# An antibody Fv against a phage tail assembly chaperone-like protein

The starting design was an antibody Fv modelled against a phage tail assembly chaperone-like domain-containing protein. Its heavy chain (HC) and light chain (LC) sat across a largely helical surface and an adjoining loop.

Target sequence: MFASKSTRGFYDAEIHGVSLIPDDAIEISAEYHAELLAGESEGKIITWRDDGLPVLVDPPPPSDEVLAAVERAWRDQRLSETDGVVARHRDEQEEGSEATLAARQYSELQAYRRALRNWPESGEFPLIDHRPAAPPWLAEQTQ

Starting design: VH: QVQLVQSGAEVKKPGSSVKVSCKASGGTFTDNYVHWVRQAPGQGLEWIGRIDPYDGGTNYNQKFKGRATITADKSTSTAYMELSSLRSEDTAVYYCARGDFDVDGFLAYWGQGTLVTVSS VL: QIQLTQSPSSLSASVGDRVTITCSASSSVEDLYWYQQKPGKAPKAWIYYADKLASGVPSRFSGSGSGTDYTLTISSLQPEDFATYYCQQAYYIPHTFGGGTKVEIK

Modelled complex:
């Protein structure tokens, strides 16, 4: 098995023929090639050293723009999932029926949804570990 | 600090309409309901309705449904209450009030009030 | 709609007296709120969740109750406590207020 820095490719002399293998290619074992592919499937990146040897490295971290987009999408999904709970509570208040949520639970839900709406303007945005926390009881109310 | 500043006093004839404004400053306008409450001279408090400025959703006291219209303008941070088909019984001070985002329905901040006098 | 009946409608008391105001709901409400209003002024947020004091409310004020029966108590009445006190429920629409209790200082 051969690896070429100039083409960033892998070659097998029995499949590609010797004339198709780039002049800068170096020989690597089949086991090493499989190790590179396994690492790539796990999210690592194959890069070439100056001596032509391919190695695994970690991918660069996502850009601030990508992180911000992910966090806005997460926030929007959480708002979407709770819209029905809000609508039900408003309907129950209008009907004069006993509400599914206690008054304090509804207040907690409103505070959570306000924190979600304001998440992009928080000083902690877009840090995933600092996401607004849902009330513990909320999971039983969303479907 | 949240502040609510209302439009000035009005004198109206029966059958006409009034539109009271409530300009909010401090905090985030879309974070809390804006409520409207009135008080006739020498009387208690009466809830008219509310609006969520975030989505425009409203709830009304059935007594005023069909006569009261509550709106909000996000761009000016201003809520409005319009009451149509005015009668002498509608003579009152009209308050806007905002909730505390941690306590639903608790009116933490109040405007100064707008006296609406309905007389022929 | 929920009717809130306040008692008494008015009272006169001396500085230092213990004053108790009641609010009775026509059916169970989850929590009850209280407001203080002085003549010519907007109401002020006073007590929330039946027993929690709003910011700046003196510790001589307390609230209690659940279900249909709620109280506001002033442990030692002061001259600045002259006002009308209103209870409120906001669990059902329409939100409703009690008729008020006027507290006068002798």
């Amino acid at each position: 098995m051969f690896a070429s820095k100039s083409t960033r490719g892998f070659y097998d002399a029995e499949i590609h023929g010797v004339s198709l293998i780039p002049d800068d290619a170096i020989e690597i074992s089949a086991e090493y090639h499989a190790e590179l592919l396994a690492g790539e499937s796990e999210g690592k990146i194959i890069t070439w050293r100056d001596d032509g040897l391919p190695v695994l490295v970690d991918p660069p971290p996502p850009s601030d723009e990508v992180l911000a987009a992910v966090e806005r999408a997460w926030r929007d999904q959480r708002l979407s999932e709770t819209d029905g709970v809000v609508a039900r509570h408003r309907d129950e208040q209008e009907e004069g029926s006993e509400a599914t949520l206690a008054a304090r639970q509804y207040s907690e839900l409103q505070a959570y949804r306000r924190a979600l709406r304001n998440w992009p303007e928080s000083g902690e945005f877009p840090l995933i570990d600092h996401r607004p926390a849902a009330p513990p009881w909320l999971a039983e109310q969303t479907q | 600090q949240v502040q609510l500043v209302q439009s000035g006093a009005e004198v109206k004839k029966p059958g006409s309409s009034v539109k009271v404004s409530c300009k909010a400053s401090g905090g985030t306008f879309t974070d809390n309901y804006v409520h409207w409450v009135r008080q006739a001279p020498g009387q208690g408090l009466e809830w008219i309705g509310r609006i969520d400025p975030y989505d425009g959703g409203t709830n009304y006291n059935q007594k005023f449904k069909g006569r009261a219209t509550i709106t909000a303008d996000k761009s000016t941070s201003t809520a409005y209450m319009e009451l149509s088909s005015l009668r002498s019984e509608d003579t009152a001070v009209y308050y806007c009030a905002r909730g505390d985002f941690d306590v639903d329905g608790f009116l933490a901040y109040w405007g100064q009030g707008t006296l609406v006098t309905v007389s022929s | 709609q929920i009717q809130l009946t306040q008692s008494p409608s008015s009272l006169s008391a001396s500085v230092g007296d213990r004053v108790t105001i009641t609010c009775s709901a026509s059916s169970s409400v989850e929590d009850l709120y209280w407001y203080q209003q002085k003549p010519g002024k907007a109401p002020k947020a006073w007590i929330y969740y039946a027993d929690k004091l709003a910011s700046g409310v003196p510790s001589r004020f307390s609230g209690s109750g659940s279900g249909t029966d709620y109280t506001l108590t002033i442990s030692s009445l002061q001259p600045e406590d002259f006002a009308t006190y209103y209870c409120q429920q906001a669990y059902y629409i329409p939100h409703t207020f009690g008729g008020g209790t006027k507290v006068e200082i002798k």

All structures and binding changes were computed, with none measured in the lab. Numbering runs sequentially along each chain rather than by an antibody scheme. Binder residues carry HC or LC, and unprefixed residues belong to the target.

HC Tyr33, HC Asp52 and HC Asp55 gathered around the target's Arg90. HC Tyr54 lay against Arg117, HC Asp31 and HC Phe101 met Arg114, and HC Asp104 rested on Tyr106 and Ser107. The light chain covered the stretch from Gln93 to Ser107, including the loop around Gly96. Each trial mutated the running best, initially this design, and was compared with it.

## The Arg114–Asn118 patch and Gln93

Trial 1 made HC D31L/LC A90N, and predicted affinity fell far below that of the running best. HC Asp31 had leaned on Arg114 and hydrogen-bonded to Asn118, while the backbone of LC Ala90 had bonded to Gln93. The variant could not be placed reliably, so its contacts were unknown. Leucine's side chain cannot hydrogen-bond, which may have mattered, but neither mutation was tested alone.

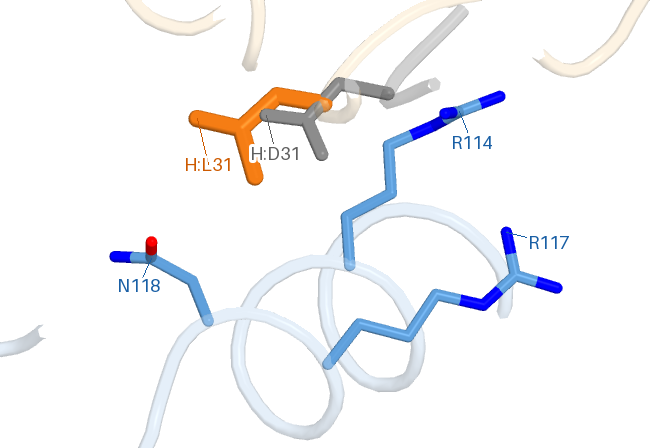
HC D31L is shown near Arg114, Arg117 and Asn118, with the old side chain gray, the new one orange and target residues blue. Dashes in these pictures mark polar contacts in a single prediction; a bond that most other predictions lack is treated as absent in the text.

Applied to the running best in trial 2, HC D31W/LC I93N disfavored predicted binding. LC Ile93 had nestled against Gln93 and Glu94, sharing a backbone hydrogen bond with Gln93. No dependable pose emerged. Replacing a small acid with a bulky ring, or a hydrophobic packing residue with an amide, could each have spoiled the fit. The starting design stayed in place.

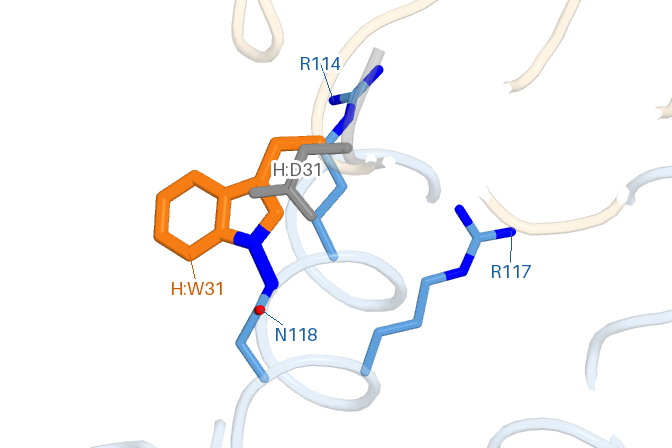
HC D31W is shown with the target's Arg114, Arg117 and Asn118.

Trial 3 tried HC Y54W/LC A90Y, and binding rose, per the model. HC Trp54 lay against Arg117 as the tyrosine had, an arrangement that suits arginine's flat, charged end. LC Tyr90 kept the backbone bond to Gln93. Elsewhere, LC Asp31 lost its salt bridge to Arg104, hydrogen bonds from HC Tyr33 to Tyr106 and LC Tyr91 to Gln93 disappeared, and LC Lys52 approached the like-charged Arg104. These contacts did not explain the gain. Both mutations were carried forward.

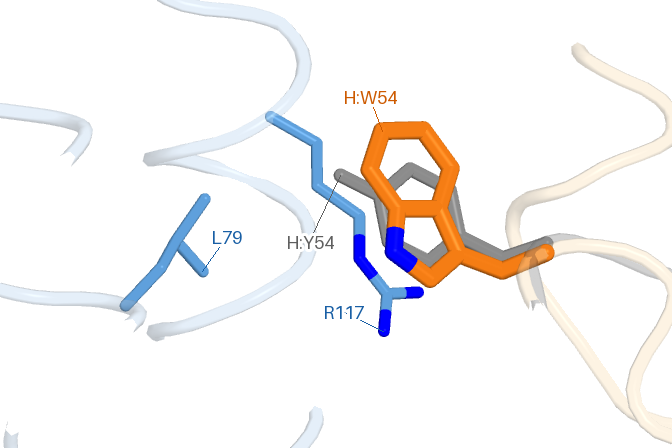
HC Y54W is shown with the target's Leu79 and Arg117.

## The light chain at Ala103 and Gln93

Introducing HC T28Q/LC E30I/LC D31I in trial 4 lowered modelled binding. HC Thr28 had only grazed Asn118, and the glutamine found no lasting partner. LC Glu30 had hydrogen-bonded to the backbone of Ala103, whereas LC Ile30 made no stable contact. LC Ile31 did pack against Ala103, and LC Tyr91 gained contacts with His89 and Gln93, but LC Tyr49 stopped packing against Arg104. The new packing apparently failed to repay the losses, and the mutations were dropped.

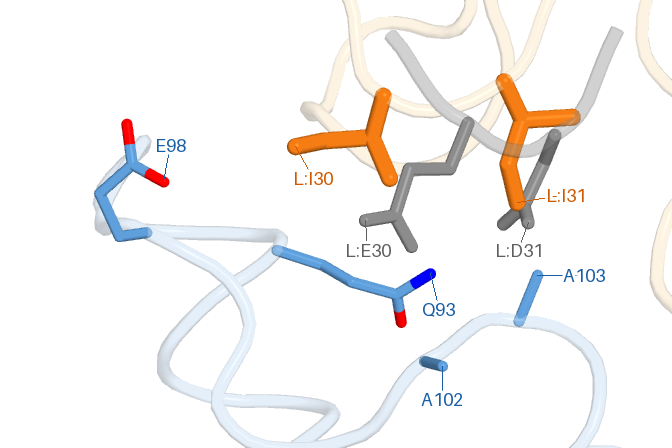
LC E30I/D31I is shown with the target's Gln93, Glu98, Ala102 and Ala103.

For LC I93L, trial 5, the predicted binding outlook was negative. LC Ile93 had packed against Gln93 and Glu94, and the leucine variant had no trustworthy pose. Because this lone mutation preserved size and hydrophobicity, isoleucine's branching close to the backbone probably mattered, a reading also consistent with the asparagine in trial 2. Isoleucine was retained.

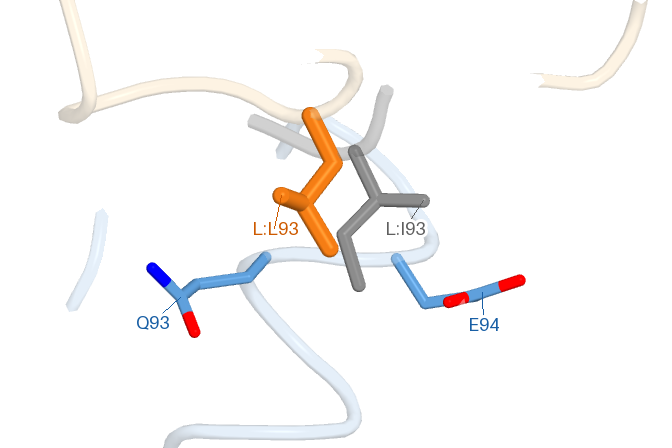
LC I93L is shown with the target's Gln93 and Glu94.

## The heavy chain around Arg90

After HC D52I/D100L/D104Q in trial 6, computed affinity was greatly diminished. HC Asp52 had formed a salt bridge with Arg90, HC Asp100 had brushed Arg114, and HC Asp104 had sat against Tyr106 and Ser107. The new arrangement was uncertain. Removing so much negative charge opposite an arginine-rich surface was a plausible cause, though the cost could not be divided among the positions. The set was discarded.

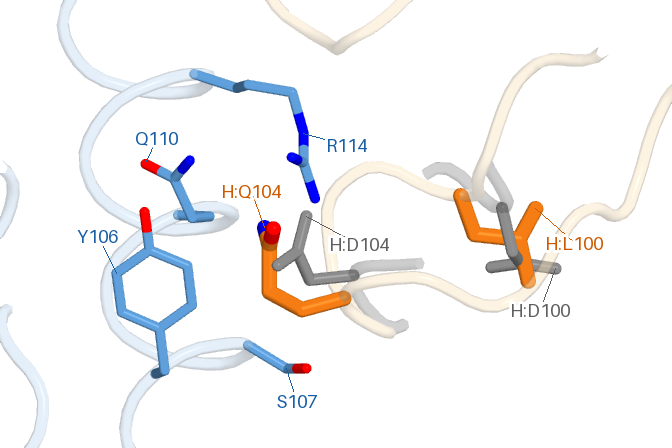
HC D104Q/D100L, laid onto the earlier design's pose, is shown with the target's Tyr106, Ser107, Gln110 and Arg114.

Applied in trial 7, HC Y33Q/W54T strongly disfavored predicted binding. HC Tyr33 had both packed against Arg90 and hydrogen-bonded to it, while HC Trp54 had covered Arg117. The model could not settle on a placement. Each mutation took a ring away from an arginine without offering a negative charge in return, which may explain the loss. Neither was kept.

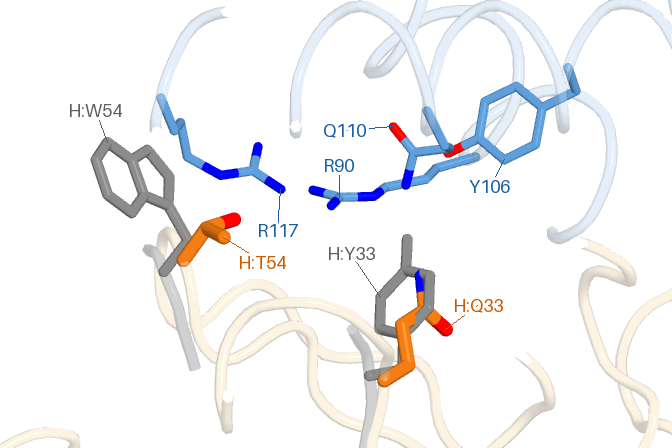
HC Y33Q/W54T is shown with the target's Arg90, Tyr106, Gln110 and Arg117.

Trial 8 tried HC D31N/Y33F, and modelled binding dropped. These conservative mutations removed the charge of HC Asp31, beside Arg114 and Asn118, and the hydroxyl of HC Tyr33, beside Arg90. Without a reliable pose, the inference was only that similar shape could not replace polar chemistry at one or both sites. The running best was unchanged.

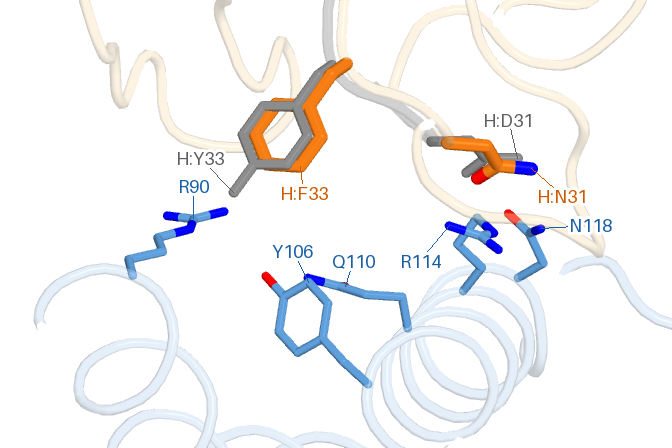
HC D31N/Y33F is shown with the target's Arg90, Tyr106, Gln110, Arg114 and Asn118.

Introducing HC R50Y in trial 9 was predicted to lower binding. HC Arg50 had hydrogen-bonded to Gln93, and the variant's contacts could not be established. A rigid ring may have fitted poorly where a long, flexible hydrogen-bond donor had reached the target. The arginine stayed.

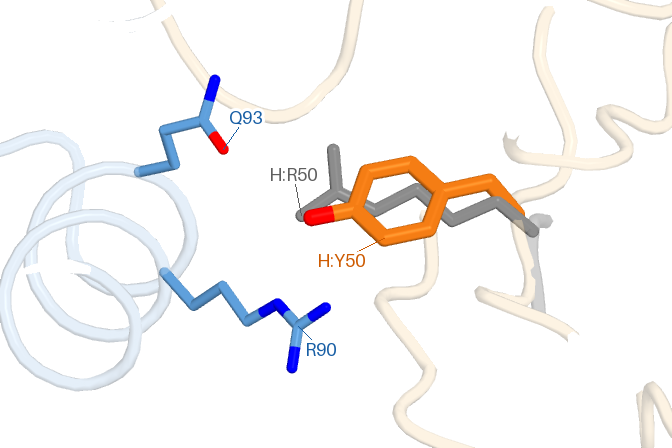
HC R50Y is shown with the target's Arg90 and Gln93.

The computed binding outlook for HC Y33D, trial 10, was positive. HC Asp33 replaced the tyrosine's packing and hydrogen bond with a salt bridge to Arg90. Meanwhile, HC Asp52 and HC Asp55 lost their bridges to that arginine, and HC Arg50 lost its bond to Gln93. This single mutation suggested that charge pairing suited the position better than a ring, something neither glutamine nor phenylalanine had offered. It was carried forward.

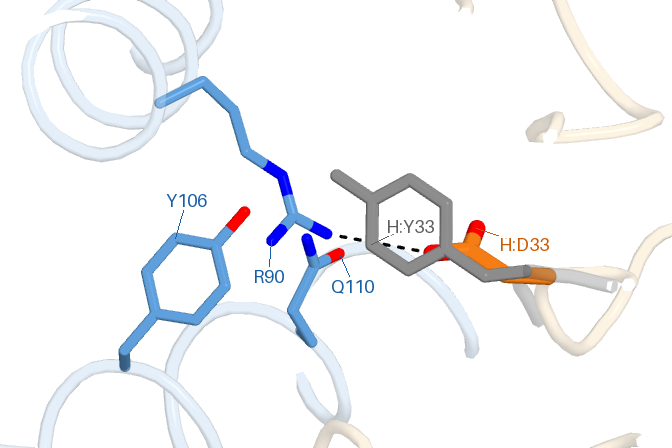
HC Y33D is shown with the target's Arg90, Tyr106 and Gln110.

## CDR-H2, CDR-H3 and the Gly96 loop

With HC G57F/LC Y92F in trial 11, predicted affinity improved over the running best. HC Gly57 had made no lasting contact, whereas HC Phe57 lay against Arg90. LC Phe92 rested on Gly96 as the tyrosine had. The salt bridges from HC Asp52 and HC Asp55 to Arg90 returned, and LC Tyr91 gained packing against His89, although LC Tyr90 lost its backbone bond to Gln93. Fuller enclosure of Arg90 was a plausible explanation, but the mutations were not separated. Both were kept.

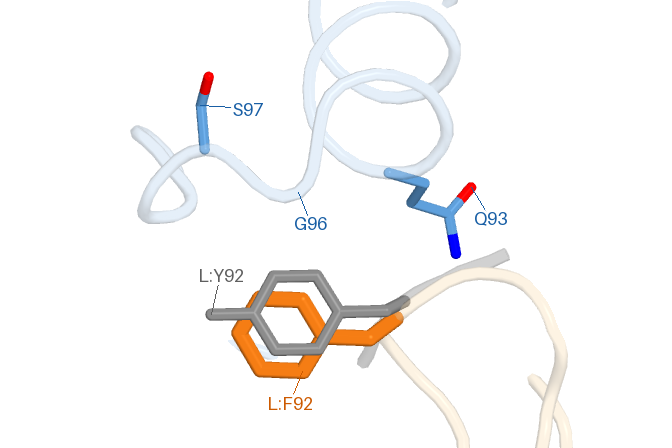
LC Y92F is shown with the target's Gln93, Gly96 and Ser97.

Applied to that design in trial 12, HC V103L/D104W disfavored modelled binding. HC Leu103 skimmed Ser107 just as the valine had, and HC Trp104 preserved the aspartate's packing against Tyr106 and Ser107 and its backbone bond. However, LC Tyr49 lost its hydrogen bond to Ser107, and LC Tyr91 came away from His89. The added bulk may have disturbed the seating of the light chain. The pair was dropped.

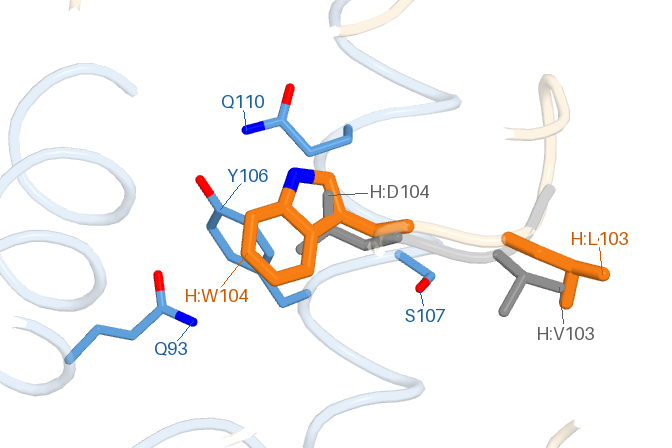
HC V103L/D104W is shown with the target's Gln93, Tyr106, Ser107 and Gln110.

Trial 13 tried HC W54Y/LC F92Y, and binding held about steady, per the model. The restored tyrosines met Arg117 and Gly96 as the tryptophan and phenylalanine had. Unless opposing effects cancelled, either ring served at each site, which pointed indirectly to LC Tyr90 and HC Phe57 in the earlier gains. The design from trial 11 remained the running best.

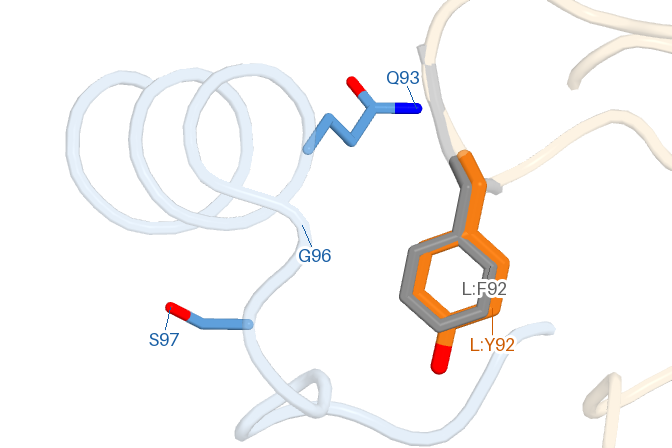
LC F92Y is shown with the target's Gln93, Gly96 and Ser97.

Introducing HC W54Y/F57Y/D100G in trial 14 raised predicted binding. HC Tyr54 stayed against Arg117. HC Tyr57 kept the packing against Arg90 and added a hydrogen bond to Glu94, while HC Asn59 lost its own. Neither HC Asp100 nor HC Gly100 held a steady target contact, but nearby HC Phe101 left Arg114 and HC Asp102 formed a salt bridge with it. The new hydroxyl, a more flexible CDR-H3, or both may have helped. All three mutations were kept.

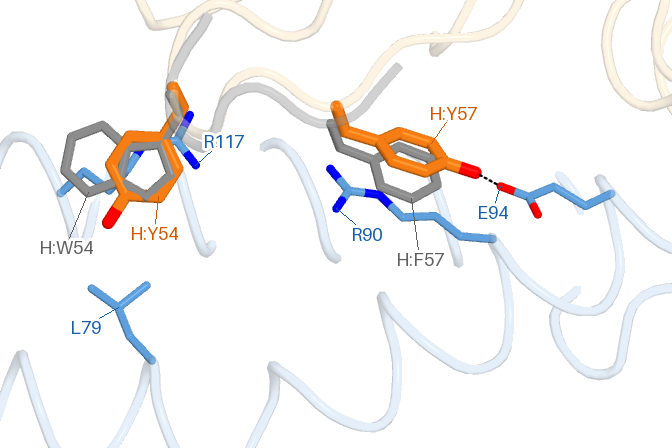
HC W54Y/F57Y is shown with the target's Leu79, Arg90, Glu94 and Arg117.

## The whole interface

The design from trial 14 was the overall best, with a confidently modelled interface and far better predicted binding than the start. It differed from the start by HC Y33D/G57Y/D100G and LC A90Y/Y92F.

Final design: VH: QVQLVQSGAEVKKPGSSVKVSCKASGGTFTDNDVHWVRQAPGQGLEWIGRIDPYDGYTNYNQKFKGRATITADKSTSTAYMELSSLRSEDTAVYYCARGGFDVDGFLAYWGQGTLVTVSS VL: QIQLTQSPSSLSASVGDRVTITCSASSSVEDLYWYQQKPGKAPKAWIYYADKLASGVPSRFSGSGSGTDYTLTISSLQPEDFATYYCQQYYFIPHTFGGGTKVEIK

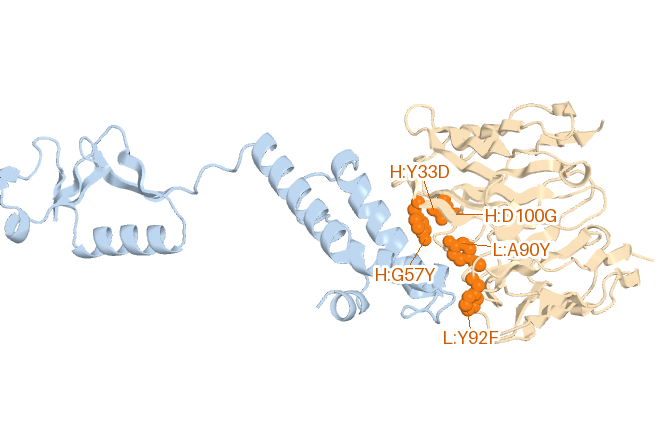
The final complex is shown with the target pale blue, the binder pale orange and side chains that differ from the start as orange spheres.

The predictions favored meeting the target's arginines with acids and aromatic rings. Arg90 paired with HC Asp52 and HC Asp55 and lay against HC Tyr57, which also reached Glu94. HC Asp33 was favored too, although its salt bridge was not evident in the final complex. Arg114 took HC Asp31 and HC Asp102, and Arg117 accepted either HC Tyr54 or HC Trp54.

Along the rest of the site, the favored designs combined close packing with hydrogen bonds. LC Tyr91 spanned His89, Glu92, Gln93 and the adjoining loop, a ring at LC position 92 covered Gly96, and LC Ile93 fitted against Gln93. LC Tyr49 and the compact HC Asp104 held the helix around Ser107. LC Tyr90 and HC Gly100 accompanied gains without being tested alone.

The predictions argued against replacing HC Arg50 with tyrosine or LC Ile93 even with leucine. They also disfavored combinations that stripped acids from the arginine-facing surface, made LC positions 30 and 31 hydrophobic, or added bulk at HC positions 103 and 104.